# Reading side-chain replacements in a nanobody against a FixH family protein

The target was a FixH family protein from Niallia.

Target sequence: MEVVIETPETIKVNEEVVIKVLVTQGDEKVEDADKVEFEINKSGEETSEKIIGRHKGDGIYFITKTFQDVGEYSVIAHVTARDMYNMPKKEFTVVPAE

Starting nanobody sequence: QVQLVESGGGLVQAGGSLRLSCAASGRTDGIYIMGWFRQAPGKERDIVAAILVDFGPTYYADSVKGRFTISRDNAKNTVYLQMNSLKPEDTAVYYCNARRSDDETDIAYFSWGQGTQVTVSS

Computed backbone of the complex, before any changes:
Amino acid sequence: MEVVIETPETIKVNEEVVIKVLVTQGDEKVEDADKVEFEINKSGEETSEKIIGRHKGDGIYFITKTFQDVGEYSVIAHVTARDMYNMPKKEFTVVPAE
Amino acid sequence: QVQLVESGGGLVQAGGSLRLSCAASGRTDGIYIMGWFRQAPGKERDIVAAILVDFGPTYYADSVKGRFTISRDNAKNTVYLQMNSLKPEDTAVYYCNARRSDDETDIAYFSWGQGTQVTVSS
Repeated sequence: MEVVIETPETIKVNEEVVIKVLVTQGDEKVEDADKVEFEINKSGEETSEKIIGRHKGDGIYFITKTFQDVGEYSVIAHVTARDMYNMPKKEFTVVPAE
Repeated sequence: QVQLVESGGGLVQAGGSLRLSCAASGRTDGIYIMGWFRQAPGKERDIVAAILVDFGPTYYADSVKGRFTISRDNAKNTVYLQMNSLKPEDTAVYYCNARRSDDETDIAYFSWGQGTQVTVSS
């Protein structure tokens, strides 16, 4: 099972963004994942925010989020499907709005 | 607050085996994931393996698949990492990690152990 995170590398504070994953198994789009949870951590913190993703169709699961603080962030997508578990990570930067 | 204590590290020759243990204590209610990370000198701390606490689906980094096995003692908040066919590239400090959450917030809390050294000589 492959899980690919899609998020902009740079995000502006106070702008709503969509963070999503494509979940596949071979050529099949996985539309029936048991759970997709996005875990968002700001670098230097020992806590994360957990947000449950919703299936959009075609194996795409997503959240929407507005960031209020600049900094370096990561997102981990915890995906359970088909008795499998994957947890890819992607880093991104939140910058001041201008 | 979750306290994590690792054990089982040491020096081993390539091709050998080690078994790491991590015992969790303190605020262990709500731990939903436990896992192992490792950090080699001059490198970032990378995921090695993780296990979902309730029913046990596992994750392995590609570099350790087929050689390492994560397991959990169902009666205890203890996880193990069985490391077989060890290579010099596996040399690192291995850290246990636990992620805890509660029912009232969408916050996950991280806990790290102190680390245990694994050294694989050629």

All structures and binding outcomes described here were computed, and none was measured.

## Round 1: I33L/F110L

In the starting binder, Ile33 of CDR1 only grazed target His78 and Tyr85. Phe110 of CDR3 lay against target Glu39, Glu46 and Ser48, with a backbone hydrogen bond to Glu46. I33L/F110L was a large predicted gain for binding and became the baseline, the design on which further replacements were made.

Leu33 packed against target Tyr85 and Met87, while Leu110 kept the backbone bond and rested on target Thr47. Leucine branches farther from the backbone than isoleucine, which may have helped position 33 reach that hydrophobic patch, but neither replacement was tested alone.

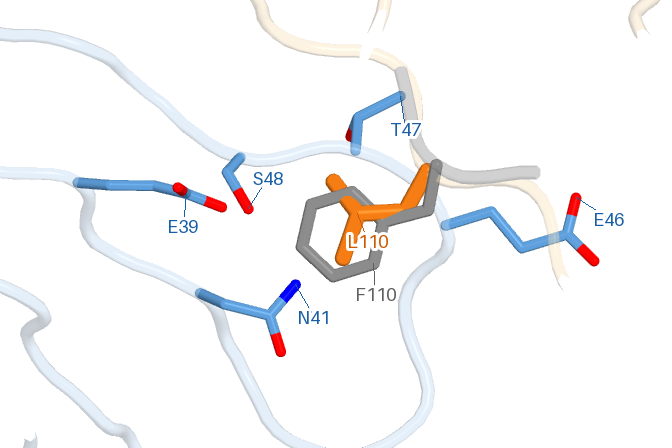
F110L beside target Glu39, Glu46, Thr47 and Ser48, with the old side chain gray, the new one orange and target residues blue. These views use one predicted model apiece and draw its polar contacts as dashes; only those that persist from model to model count as bonds in the text.

## Round 2: S101L/D106E

Both CDR3 residues hydrogen-bonded to target Lys50, Asp106 doing so backbone to backbone. Placed in the baseline, S101L/D106E shifted predicted binding very unfavorably and was discarded.

No reliable bound structure emerged. Leucine lacks the hydroxyl of Ser101, so a lost hydrogen bond was a plausible cause, although Glu106 may have contributed.

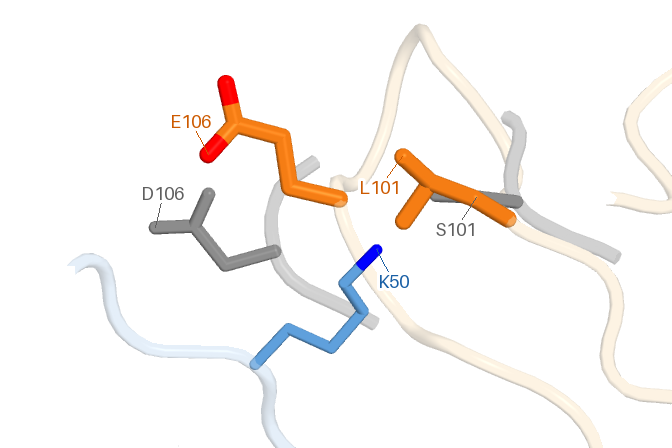
S101L and D106E beside target Lys50.

## Round 3: I107Q/L110P

In CDR3, Ile107 and Leu110 both touched target Thr47, and Leu110 shared a backbone hydrogen bond with target Glu46. The modelled grip of the I107Q/L110P variant loosened sharply, so the baseline stood.

The variant could not be placed on the target with confidence. Proline has no amide hydrogen and may have disrupted the backbone pairing, while glutamine made position 107 more polar. Either could have done the damage.

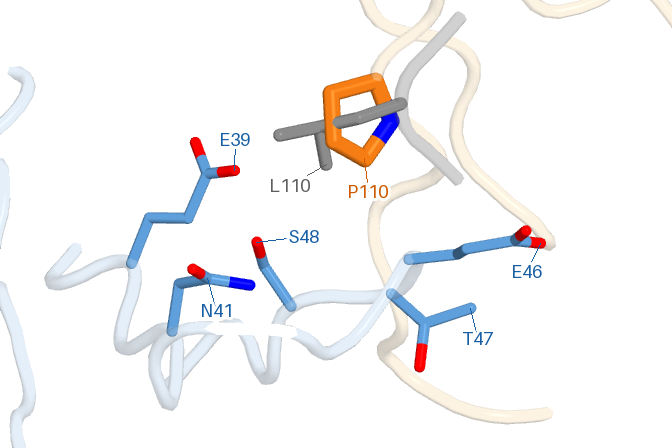
L110P near target Glu46, Thr47 and Ser48.

## Round 4: A50M/L110F

Ala50 of CDR2 made only glancing contact with target Met87, and binder Leu110 sat by target Glu46 and Thr47. The A50M/L110F variant was expected to bind far less tightly than the baseline and was dropped.

Met50 pressed against target Met87. Phe110 kept the backbone bond and touched target Asn41, Glu46, Thr47 and Ser48. These contacts did not explain the loss, a reminder that touching more of a target need not mean fitting it better.

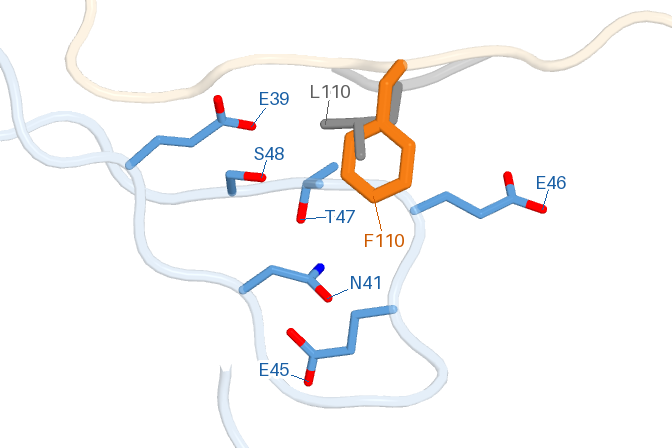
L110F among target Asn41, Glu46, Thr47 and Ser48.

## Round 5: D106Y

Asp106 of CDR3 held target Lys50 through a hydrogen bond between their backbones. With D106Y swapped in, predicted binding ended up about the same as that of the baseline, which kept Asp106.

Tyr106 made the same bond, and binder Pro57 picked up contacts with target Asp83 and Met84. Such a different side chain was probably tolerated because this position worked through its main chain.

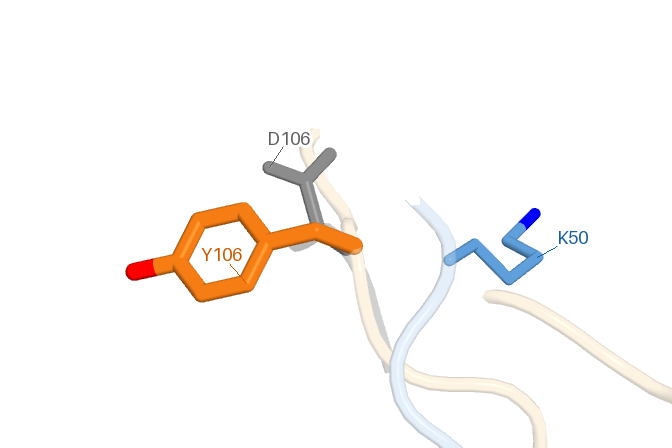
D106Y next to target Lys50.

## Round 6: L33Y/L110Y

Binder Leu33 lay against target Tyr85 and Met87, while binder Leu110 engaged target Glu46 and Thr47. L33Y/L110Y was a heavy loss for computed binding, and both leucines stayed.

The modelled complex was too uncertain to interpret. A long, hydroxyl-tipped ring may have been too large or too polar for one or both sites.

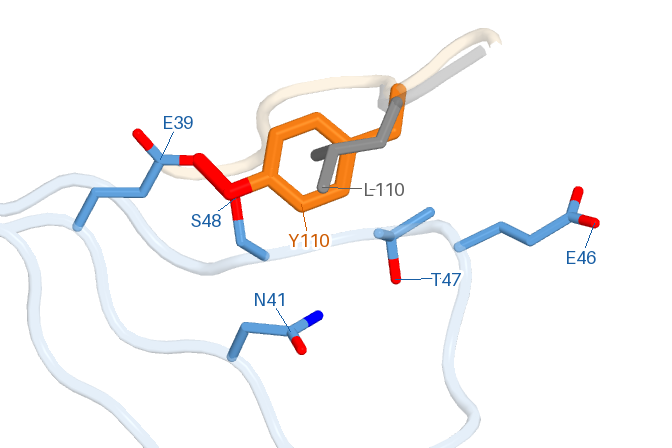
L110Y near target Glu39, Glu46 and Thr47.

## Round 7: R99Y

Arg99 of CDR3 lay against target Glu39 and formed a salt bridge with it. Introduced into the baseline, R99Y shifted predicted binding unfavorably and was not kept.

Tyr99 still touched target Glu39 and hydrogen-bonded to it. A neutral hydroxyl was probably an incomplete substitute for a positive charge on this glutamate-rich surface.

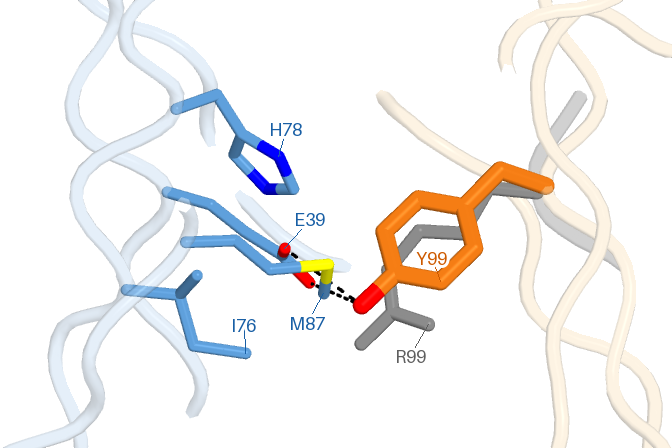
R99Y with target Glu39, Ile76, His78 and Met87.

## Round 8: Y59W

Tyr59 of CDR2 lay across target Tyr85, Asn86 and Met87. The predicted grip of the Y59W variant loosened greatly, leaving the baseline unchanged.

There was no dependable arrangement of the two proteins to inspect. The broad, rigid indole may simply have been too bulky for the space.

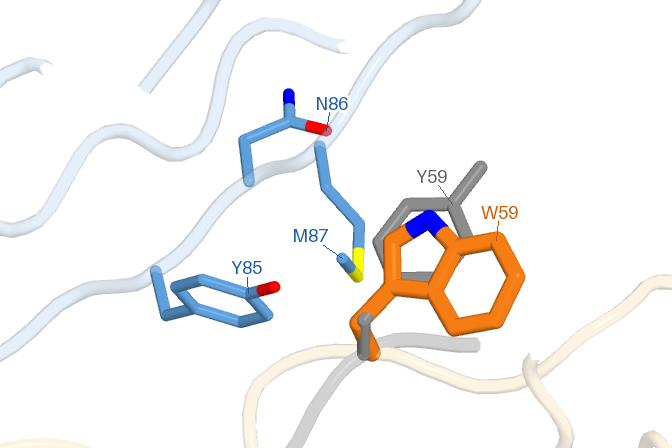
Y59W beside target Tyr85, Asn86 and Met87.

## Round 9: Y59Q

The same binder tyrosine, resting on target Tyr85, Asn86 and Met87, was next replaced by glutamine. The Y59Q variant was expected to bind much less tightly than the baseline and was set aside.

Its position on the target was also uncertain. Glutamine is smaller and more flexible than tyrosine, so bulk was an unlikely cause. More probably, its polar amide suited the hydrophobic patch poorly.

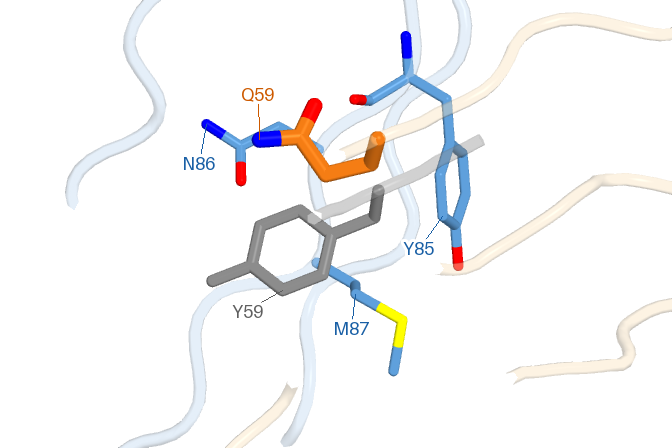
Y59Q beside target Tyr85, Asn86 and Met87.

## Round 10: Y59M

Binder Tyr59, still covering target Tyr85, Asn86 and Met87, was replaced by methionine. With Y59M swapped in, the nanobody ended up a stronger predicted binder, and this variant became the baseline.

Met59 retained the contacts with target Tyr85 and Met87 but gave up Asn86. Taken together, the replacements here suggested a preference for a side chain both nonpolar and adaptable. Methionine offers flexibility like glutamine's without the polarity, and hydrophobic surface without a rigid ring.

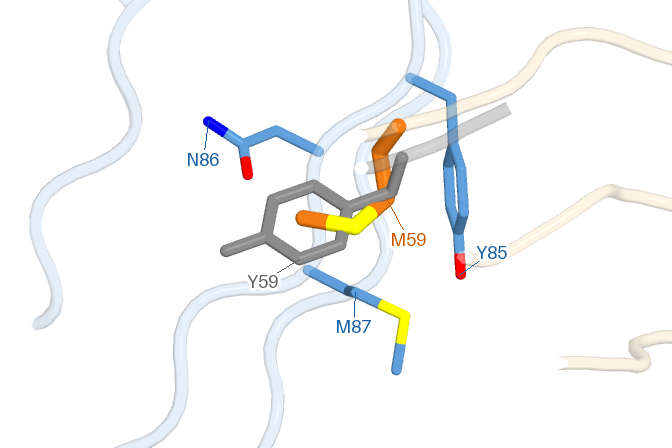
Y59M beside target Tyr85, Asn86 and Met87.

## Round 11: P57E

Pro57 of CDR2 only brushed target Asp83 and Tyr85. P57E was a large predicted loss for binding and was rejected.

No trustworthy binding geometry was obtained. The new carboxylate would have been near target Asp83, making charge repulsion a reasonable suspect.

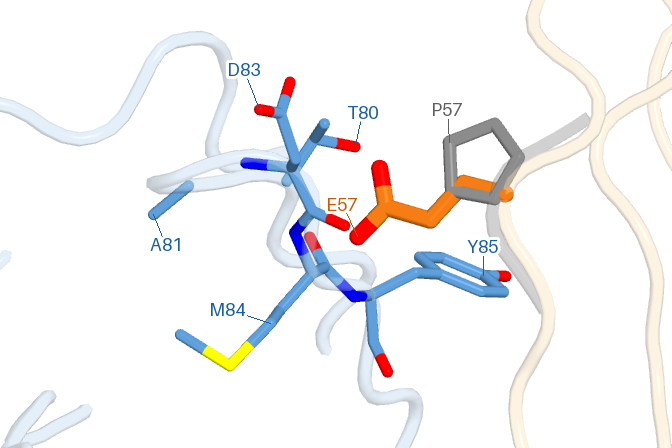
P57E laid onto the earlier design's pose, near target Asp83, Met84 and Tyr85.

## Round 12: T58M

Thr58 of CDR2 had only marginal contact with target Tyr85. Placed in the baseline, T58M moved computed binding strongly in the unfavorable direction, so threonine stayed.

The variant had no well-defined placement, and the faint original contact did not explain so large an effect. The β-branched threonine may have supported the local shape of CDR2.

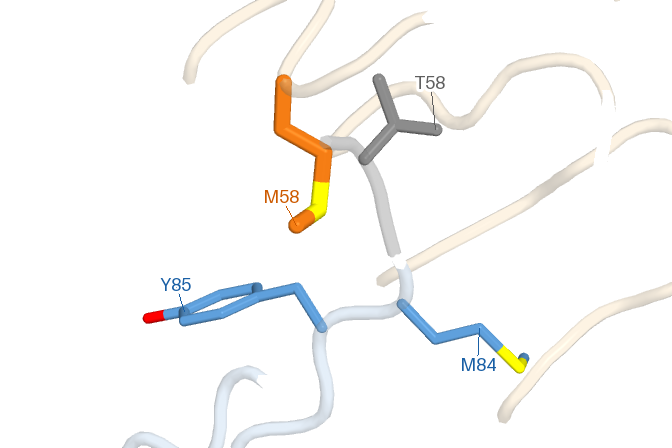
T58M near target Met84 and Tyr85.

## Round 13: Y32W

Tyr32 of CDR1 scarcely reached target Glu39 and Lys50. The modelled grip of the Y32W variant tightened, and the replacement joined the baseline.

Trp32 packed against target Lys50 and His78, probably because the larger ring could span these two strand residues. Binder Pro57 also gained contacts with target Asp83 and Met84, though the same contacts had appeared without a net benefit in round 5.

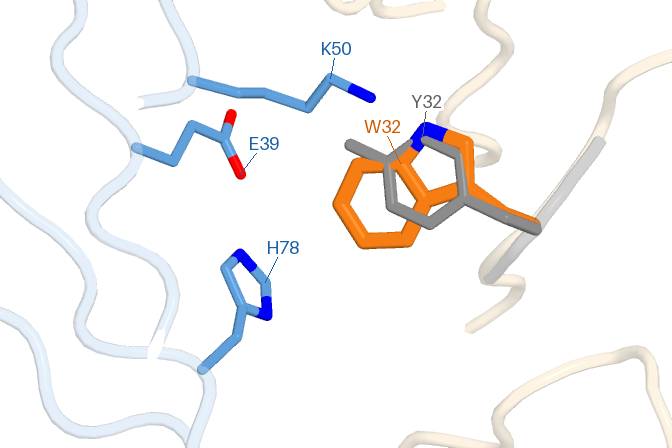
Y32W with target Glu39, Lys50 and His78.

## Round 14: D106G

Binder Asp106 still paired its backbone with that of target Lys50. The D106G variant was predicted to bind less tightly than the baseline and was not carried forward.

Gly106 preserved the bond, so the contacts alone gave no explanation. Since tyrosine had been tolerated, the missing charge was an unlikely cause. Glycine may instead have made CDR3 more flexible and costlier to order against the target.

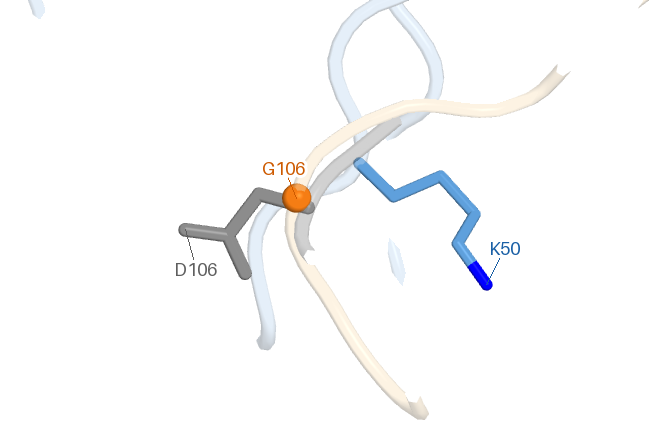
D106G next to target Lys50.

## Round 15: L33F/L110I

Binder Leu33 touched target Tyr85 and Met87. Binder Leu110 rested on target Glu46 and Thr47, with its backbone bond to Glu46. With L33F/L110I swapped in, the nanobody was predicted to bind much like the baseline, which retained its leucines.

Phe33 added target His78 to the existing contacts, while Ile110 kept its interactions with target Glu46 but lost Thr47. Both hydrophobic replacements may have been harmless, or a gain at one may have offset a loss at the other.

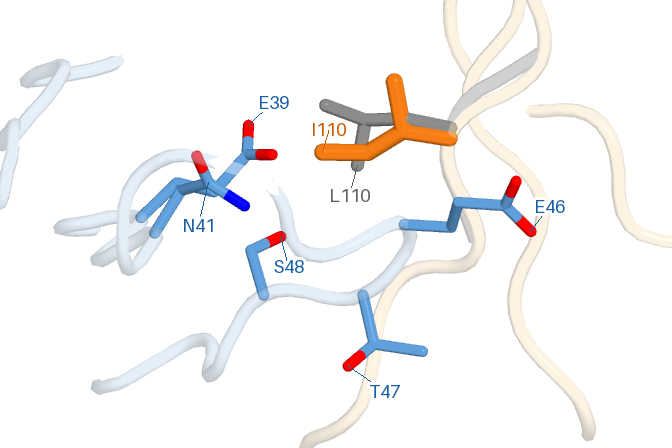
L110I near target Glu46, Thr47 and Ser48.

## Round 16: P57L/T105S

Pro57 of CDR2 now lay against target Asp83, Met84 and Tyr85, while Thr105 of CDR3 just skimmed target Lys50. P57L/T105S was a predicted gain for binding and became the baseline.

Leu57 touched target Asp83 and Tyr85, and Ser105 formed a backbone-mediated hydrogen bond with target Lys50. Leucine supplied packing without the negative charge tried in round 11, and serine may have let CDR3 settle closer. Their contributions could not be separated.

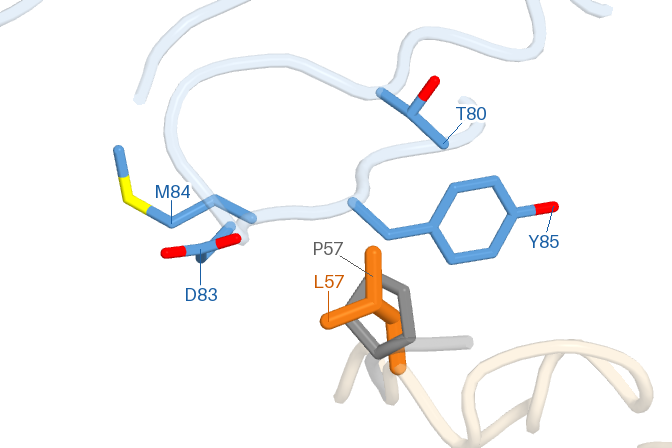
P57L beside target Asp83, Met84 and Tyr85.

## Round 17: L52G

Leu52 of CDR2 leaned on target Tyr85. Introduced into the baseline, L52G shifted predicted binding very unfavorably and was discarded.

Gly52 made no lasting contact with the target. Removing the side chain probably left a gap in the nonpolar cluster around target Tyr85, and may also have loosened CDR2.

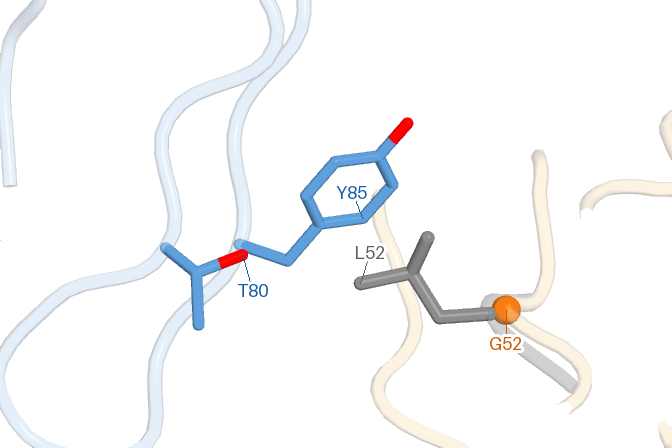
L52G near target Thr80 and Tyr85.

## Round 18: T58R/Y109A

Thr58 of CDR2 lightly touched target Tyr85, and Tyr109 of CDR3 packed against target Thr47. The computed grip of the T58R/Y109A variant loosened drastically, and the baseline stood.

No credible bound arrangement was found. Alanine removed the ring at position 109, but position 58 had already proved sensitive in round 12, so either replacement could have been responsible.

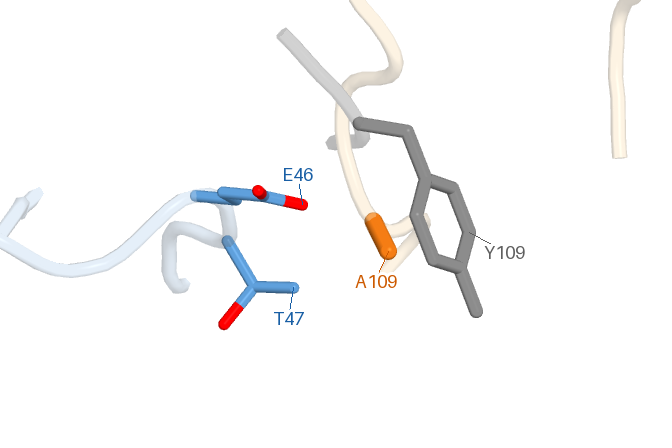
Y109A near target Glu46 and Thr47.

## The final design and what the predictions favored

The best design was the baseline reached in round 16. It carried Y32W/I33L/P57L/Y59M/T105S/F110L and was predicted to bind far better than the starting nanobody, with a confidently modelled interface.

Final sequence: QVQLVESGGGLVQAGGSLRLSCAASGRTDGIWLMGWFRQAPGKERDIVAAILVDFGLTMYADSVKGRFTISRDNAKNTVYLQMNSLKPEDTAVYYCNARRSDDESDIAYLSWGQGTQVTVSS

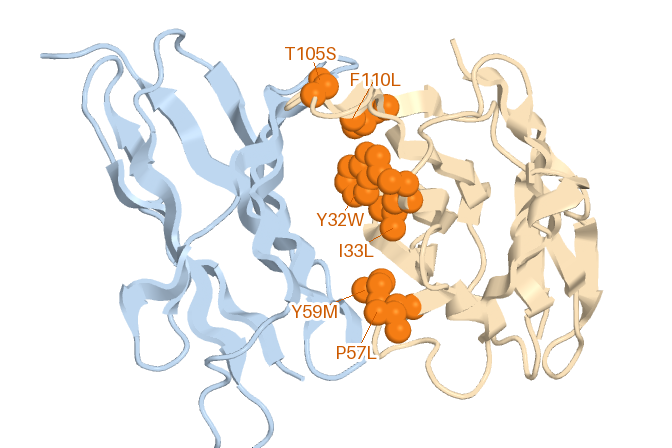
The whole final complex, with the target pale blue, the binder pale orange and side chains that differ from the start as orange spheres.

The predictions favored a hydrophobic cluster around target Tyr85 and Met87, built from binder Leu33, Leu52, Leu57, Met59 and framework Ile47. The clearest evidence came from single replacements, which supported flexible, nonpolar methionine at position 59 and leucine over glycine at 52. Beside this cluster, position 58 fared best as threonine.

They also favored a CDR3 that paired like a β-strand, with the backbones of binder residues 106, 108 and 110 bonded to target Lys50, Ser48 and Glu46, respectively. Position 106 accepted aspartate or tyrosine. The better variants had leucine or isoleucine at 110, although that position was never changed alone, and binder Ile107 and Tyr109 covered target Thr47. Around this pairing, the preferred design had a positive Arg99 facing target Glu39, a large aromatic Trp32 against target Lys50 and His78, and small polar residues at 101 and 105 hydrogen-bonded to Lys50.

The predictions argued against glycine at binder positions 52 and 106, negative charge at 57, methionine at 58, a bulkier ring or polar amide at 59, and loss of the charge at 99. Proline or an aromatic ring at 110 also deserved caution, as did disturbing positions 50, 101, 107 or 109, but those warnings rested only on paired replacements.